# Antibody variants against β-hydroxyacyl-ACP dehydratase

β-Hydroxyacyl-ACP dehydratase catalyses a dehydration in bacterial fatty acid synthesis. The site considered here consists mainly of β-strands, with adjoining loops, and mixes hydrophobic side chains with acidic and basic ones.

Target sequence: MSEVITDLIPQRAPFLFVDKIIERGDAKIVTSYNVTGEEEFFKGHFPGNPIMPGVILQEALFQTGACLMAKIGNSGLGVVTKVGNARFKNLVRPGDELVMEVELVENIGNAYYFKGKTRVSGKMAVAIEFTCAKIEE

Starting antibody Fv: VH: EVTLKESGPALVKPTQTLTLTCTFSGFSSNNPFISVGWIRQPPGKALEWLANISMKGEKSYNPSLKNRLTISKDTSKNQVVLTMTNMDPVDTATYYCARGYLSRFDVWGQGTMVTVSS VL: DIQMTQSPSSLSASVGDRVTITCLASEDIVFSLAWYQQKPGKAPKLLIYATSRLASGVPSRFSGSGSGTDYTLTISSLQPEDFATYYCQQSDGGLWTFGGGTKVEIK

In silico complex, binder last:
Amino acid sequence: MSEVITDLIPQRAPFLFVDKIIERGDAKIVTSYNVTGEEEFFKGHFPGNPIMPGVILQEALFQTGACLMAKIGNSGLGVVTKVGNARFKNLVRPGDELVMEVELVENIGNAYYFKGKTRVSGKMAVAIEFTCAKIEE
Amino acid sequence: EVTLKESGPALVKPTQTLTLTCTFSGFSSNNPFISVGWIRQPPGKALEWLANISMKGEKSYNPSLKNRLTISKDTSKNQVVLTMTNMDPVDTATYYCARGYLSRFDVWGQGTMVTVSS
Amino acid sequence: DIQMTQSPSSLSASVGDRVTITCLASEDIVFSLAWYQQKPGKAPKLLIYATSRLASGVPSRFSGSGSGTDYTLTISSLQPEDFATYYCQQSDGGLWTFGGGTKVEIK
Repeated sequence: MSEVITDLIPQRAPFLFVDKIIERGDAKIVTSYNVTGEEEFFKGHFPGNPIMPGVILQEALFQTGACLMAKIGNSGLGVVTKVGNARFKNLVRPGDELVMEVELVENIGNAYYFKGKTRVSGKMAVAIEFTCAKIEE
Repeated sequence: EVTLKESGPALVKPTQTLTLTCTFSGFSSNNPFISVGWIRQPPGKALEWLANISMKGEKSYNPSLKNRLTISKDTSKNQVVLTMTNMDPVDTATYYCARGYLSRFDVWGQGTMVTVSS
Repeated sequence: DIQMTQSPSSLSASVGDRVTITCLASEDIVFSLAWYQQKPGKAPKLLIYATSRLASGVPSRFSGSGSGTDYTLTISSLQPEDFATYYCQQSDGGLWTFGGGTKVEIK
């Protein structure tokens, strides 16, 4: 059940925001990440009032999408080419557990279209659409 | 050309188990994005999703009906089978199988009417 | 589970009218909405997927839009063959949910 995330994707601490895979399907994946409060971005975001940056919440969803692509055998290097319809519903703070769900909604050529959601304690924190393109090596 | 066709009994008595077979053609078992799903529609009412099975064998079920449903496939026969236990007159509906491609049902069978009556 | 509330449940319109059908999701559904057309006695037919992408062979008078919880299907100039029932559908989390349907009738 537990898989090593660093075998699936190239990101490493301190820029790694996926702890484990909770669930996987052919076109869907669910992962988790524990927000400890020791992450370096909390030093500036914000002093005395730590709030996880929205851009880092999005990166965690991108890394989750990369895990999905690795598991369906599409391992090349992928880059995010578009992010859209981002909605930030609830703040994320130290002590929260992110539950991230990413689904592949379309594949056209080398472009892959995803939807992603993050929940904390069952409540929506962020929802986005994003597109990745596979880079040929 | 993608096709799907439902088969099974037209009449089932209350408490019996319904078995429906979807025979399909025109798509590969190798595509990870393809599934076969079952959807029902009571007369004059809305569509209700029942279950999906991917070509890789991953299954999903409508949570409100999960304890009554089993979906399976036989790739060698191009068939997907749905069983639904403890049938009741409220389960009277047209039952469709359809090809799921990613987040949508892009090809549908003609449907088969199943009446549950004593 | 995500509930899909479709409105109106029915409407009457004339050929040439602009028709708008709405789906409201009980929580954000990101980019996965599909629309189906169903004529009496027939299986549903896919019209739109991924919120706004037309399925093959669907006339350009159909368009879809929306984000978050609010989604619409628009028929820019209603044709005689468009009198049917329309359903929205989402598939968030591998759970498929249809709206209650909108019947479009001739006025």

All structures and binding outcomes described here come from computational prediction rather than measurement. Numbering is sequential along each chain. The prefixes H: and L: mark the antibody's heavy and light chains, and unprefixed residues belong to the target. Each step compares one mutation with the parent, the best design so far.

## L:D92Y

In CDR-L3, L:Asp92 forms a salt bridge with Lys117 but also lies near the like charge of Glu101. For the L:D92Y variant, predicted affinity stays about level with the parent's. The tyrosine hydrogen-bonds to Glu23 and rests against Lys28, while L:Phe31 gains contact with Lys115. These additions and the relief of repulsion may offset the lost salt bridge. The aspartate is retained.

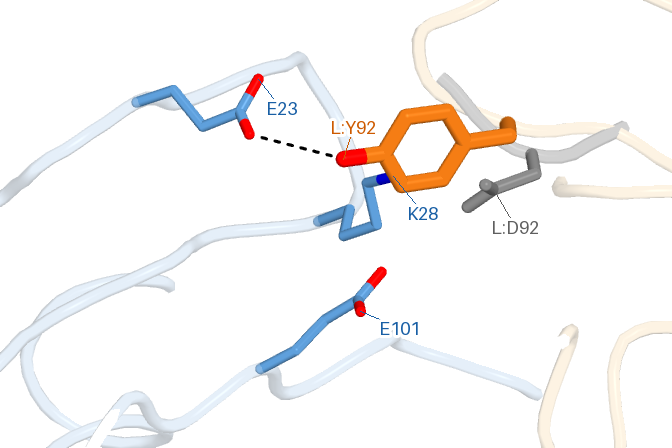
L:D92Y near Glu23, Lys28 and Glu101, with the parent laid onto the variant's pose (old side chain gray, new orange, target residues blue). Throughout, dashed lines are the polar contacts of just the one model drawn; the description keeps to bonds found in a majority of the models.

## L:R53V

L:Arg53, in CDR-L2, only grazes Tyr113. Replacing it with valine greatly helps predicted binding, and the variant becomes the parent. The valine has no consistent target contact, but elsewhere H:Pro32 meets Asp26, H:Phe33 meets Ala27, and L:Glu27 forms a salt bridge with Lys117. Removing a long, charged side chain may let the whole Fv settle more favorably.

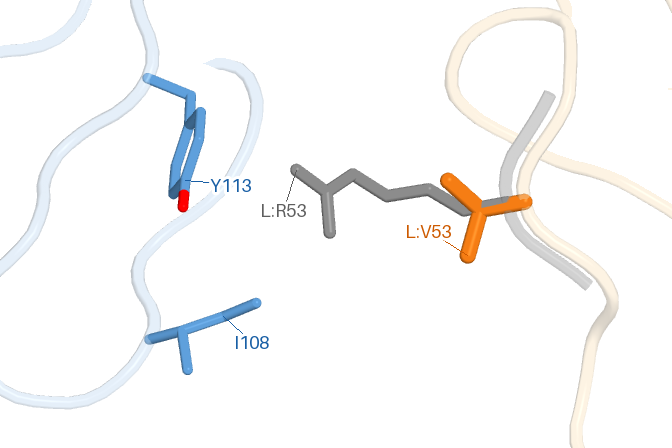
L:R53V with Ile108 and Tyr113.

## H:K56R

H:Lys56, in CDR-H2, lies against Asp26. With arginine in its place, modelled binding is judged worse, and the lysine stays. Arginine still touches Asp26, and L:Phe31 gains contact with Tyr113. However, the L:Glu27–Lys117 salt bridge is lost, along with the packing of H:Phe33 against Ala27 and L:Asp28 against Lys89. The bulkier end group plausibly shifts the antibody, although the charge is conserved.

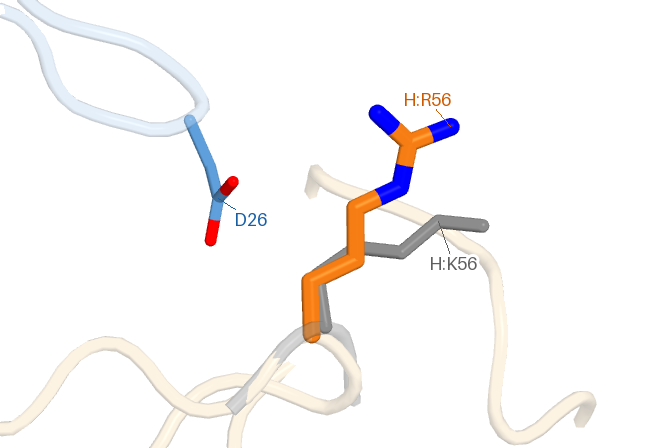
H:K56R beside Asp26.

## L:G93F

L:Gly93, in CDR-L3, makes backbone hydrogen bonds with Lys28 and Glu103. For the phenylalanine variant, predicted affinity falls sharply, so the glycine remains. No reliable binding arrangement emerges. The backbone probably needs to approach the target closely here, leaving no room for an aromatic ring.

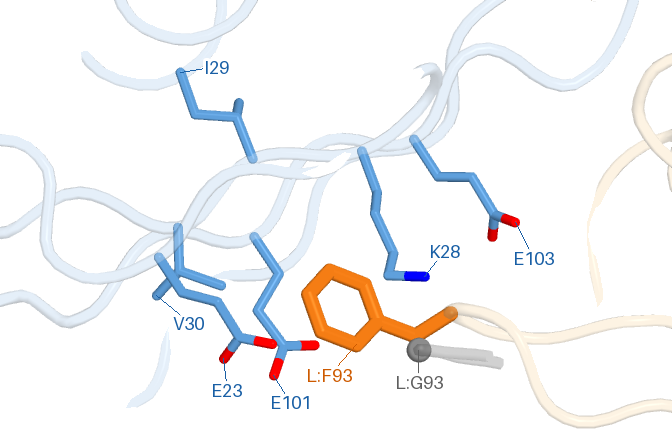
L:G93F among Glu23, Lys28, Glu101 and Glu103.

## H:S103T

H:Ser103, in CDR-H3, makes only marginal contact with Val105. Mutation to threonine helps computed binding and is carried forward. The threonine now sits against Val105, although a backbone hydrogen bond between L:Ile29 and Lys115 disappears. Its extra methyl group likely fills a small gap beside the hydrophobic valine while the hydroxyl is preserved.

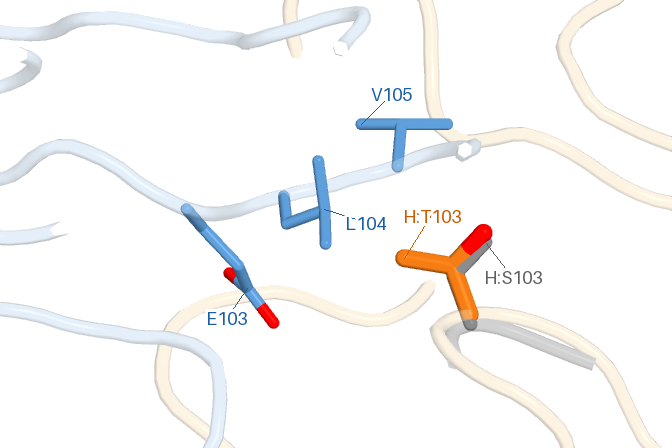
H:S103T beside Glu103, Leu104 and Val105.

## L:V30Y

L:Val30, in CDR-L1, nestles against Lys115, Lys117 and Glu129. Set against the parent, the tyrosine variant is predicted to bind far worse and is dropped. It cannot be placed on the target with confidence, which suggests that the space among these long side chains is too confined for a larger residue.

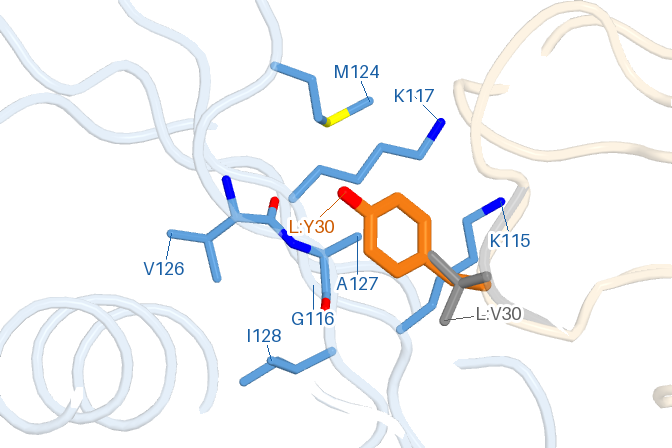
L:V30Y laid onto the parent's pose, near Lys115, Gly116, Lys117 and Ala127.

## L:V30I

Isoleucine adds a single carbon to the same valine, which contacts Lys115, Lys117 and Glu129. Predicted affinity falls steeply, and the parent is unchanged. The isoleucine keeps those neighbours and also reaches Ala127, but L:Asp28 loses its backbone hydrogen bond to Lys117 and L:Tyr49 its hydrogen bond to Glu106. Even slight added bulk appears to push other interactions out of alignment.

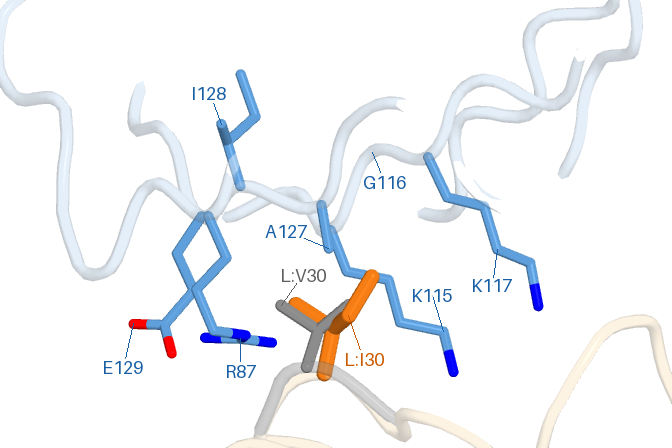
L:V30I among Lys115, Lys117, Ala127 and Glu129.

## L:V30L

Leucine branches one carbon farther from the backbone than L:Val30, presenting a different shape to Lys115, Lys117 and Glu129. This mutation badly hurts modelled binding and is not kept. The complex is too uncertain for contacts to be assigned, but moving the branch apparently does not compensate for the greater volume.

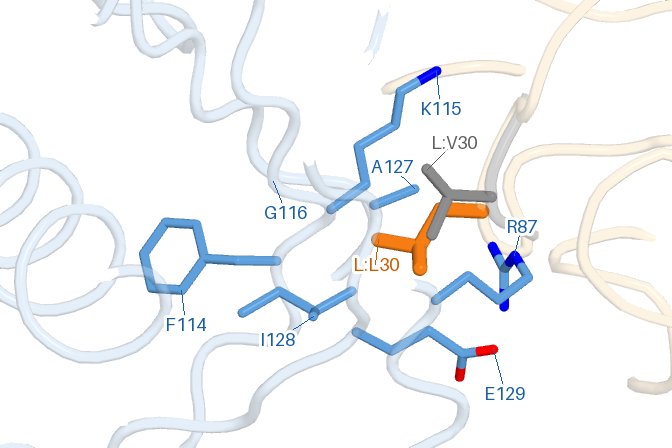
L:V30L laid onto the parent's pose, near Arg87, Lys115, Ala127 and Glu129.

## H:K56Y

This step exchanges H:Lys56, the CDR-H2 neighbour of Asp26, for a neutral tyrosine. The variant's computed binding is judged far worse, and lysine is retained. Its position on the target is unresolved. As with arginine, a broader side chain may fit poorly, and tyrosine also removes a positive charge beside an acidic residue.

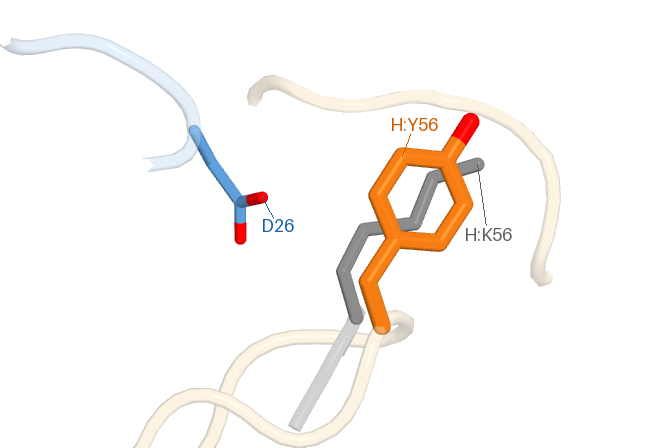
H:K56Y beside Asp26.

## L:V30W

Tryptophan introduces an indole ring where L:Val30 meets Lys115, Lys117 and Glu129. Expected affinity drops far below the parent's, so valine stays. No dependable complex is obtained. Together with the tyrosine, isoleucine and leucine variants, this points to a size limit that applies to aromatic and aliphatic side chains alike.

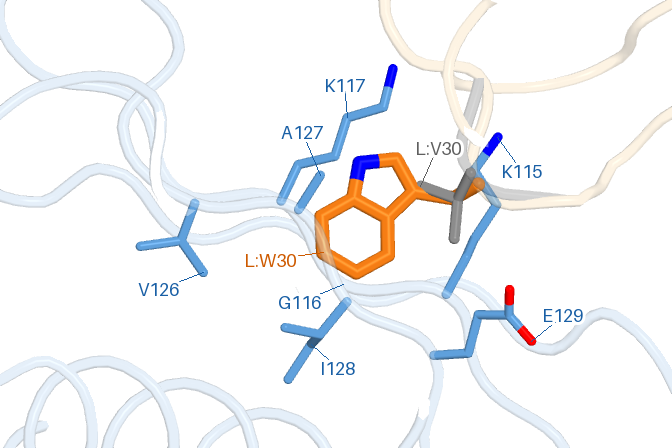
L:V30W laid onto the parent's pose, near Lys115, Lys117, Ala127 and Glu129.

## L:D28K

L:Asp28, in CDR-L1, forms salt bridges with Arg87 and Lys89, lies against Lys89 and Ala127, and makes a backbone hydrogen bond to Lys117. Substituting lysine severely hurts predicted binding, and the aspartate is kept. The variant has no well-defined docking geometry. Charge reversal most likely turns attraction to this basic patch into repulsion.

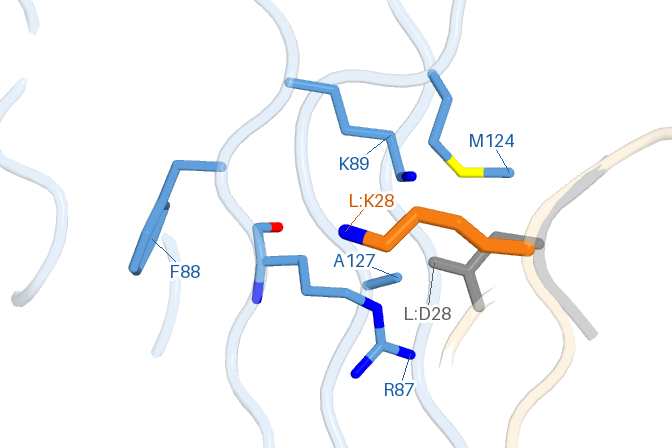
L:D28K laid onto the parent's pose, near Arg87, Lys89, Met124 and Ala127.

## H:R104N

H:Arg104, in CDR-H3, pairs with Glu106 in a salt bridge. Compared with the parent, the asparagine variant is predicted to bind far worse and is set aside. Its contacts cannot be established reliably. Being shorter and neutral, asparagine presumably supplies neither the reach nor the charge that suits Glu106.

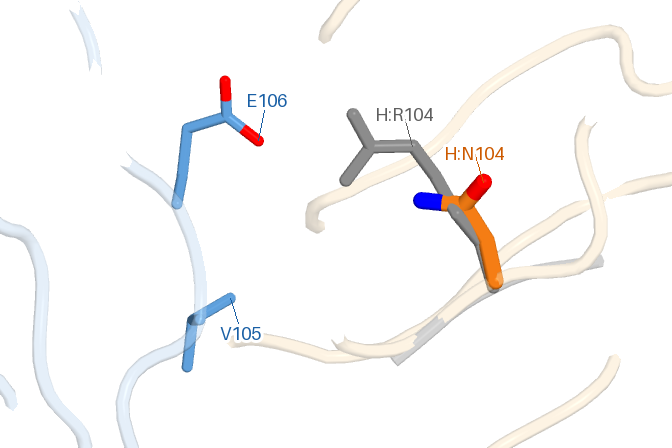
H:R104N beside Val105 and Glu106.

## L:T51A

L:Thr51, in CDR-L2, has no persistent contact with the target. For the alanine variant, predicted affinity rises, and it becomes the parent. Alanine makes no regular contact either, so the interface contacts do not explain the gain. An indirect effect on loop conformation is possible.

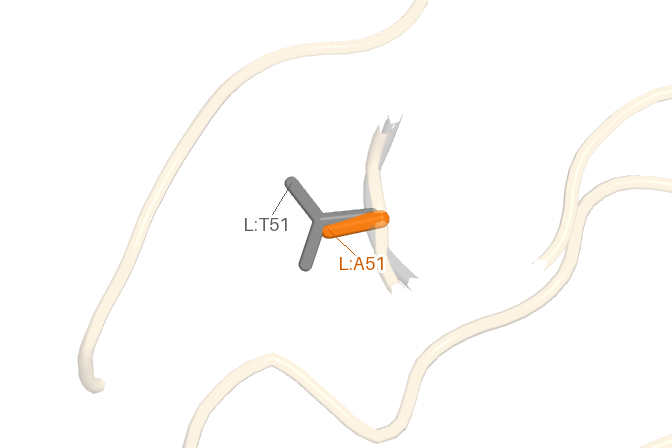
L:T51A, with no target residue close enough to be drawn.

## H:T103Y

Tyrosine replaces H:Thr103, which rests against Val105. The mutation greatly hurts modelled binding, and threonine remains. No trustworthy placement of the antibody is found. Across serine, threonine and tyrosine, the results suggest a gap that accommodates an added methyl group but not a ring.

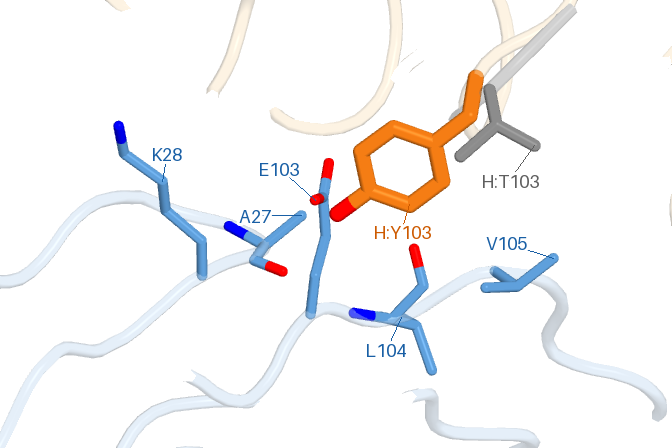
H:T103Y laid onto the parent's pose, near Lys28, Glu103, Leu104 and Val105.

## The design combining L:R53V, H:S103T and L:T51A

The highest-ranked design carries these three mutations. It is predicted to bind far better than the starting antibody, and its interface is modelled with confidence.

Final sequence: VH: EVTLKESGPALVKPTQTLTLTCTFSGFSSNNPFISVGWIRQPPGKALEWLANISMKGEKSYNPSLKNRLTISKDTSKNQVVLTMTNMDPVDTATYYCARGYLTRFDVWGQGTMVTVSS VL: DIQMTQSPSSLSASVGDRVTITCLASEDIVFSLAWYQQKPGKAPKLLIYAASVLASGVPSRFSGSGSGTDYTLTISSLQPEDFATYYCQQSDGGLWTFGGGTKVEIK

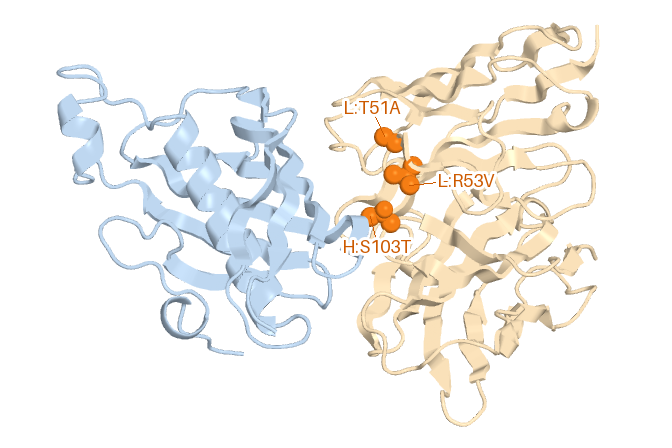
The whole final complex, with the target pale blue, the antibody pale orange and the side chains at L:R53V, H:S103T and L:T51A as orange spheres.

The predictions favor a binder that matches the target's local charges. Acidic L:Glu27 and L:Asp28 face the basic side of the site, the former pairing with Lys117 and Arg119 and the latter with Arg87 and Lys89. Glu106 calls for a long, positive partner, H:Arg104, and also hydrogen-bonds to L:Tyr49. Reversing the charge of L:Asp28 or replacing H:Arg104 with asparagine is strongly disfavored. L:Asp92, which sits among mixed charges, can give way to tyrosine with little net effect.

The hydrophobic stretch at Leu104 and Val105 is covered by H:Phe33, H:Leu102, H:Thr103 and L:Phe31. Of these, only H:Thr103 is compared with alternatives, and it ranks above both serine and tyrosine. In CDR-L2, the predictions prefer the smaller, nonpolar L:Ala51 and L:Val53, although neither steadily touches the target.

Where the fit is already close, the predictions favor keeping a compact valine at L:30, glycine at L:93 and a slender lysine at L:93's heavy-chain counterpart in sensitivity to size, H:56. Extra bulk is best avoided at these positions, even through mutations as conservative as valine to isoleucine or lysine to arginine.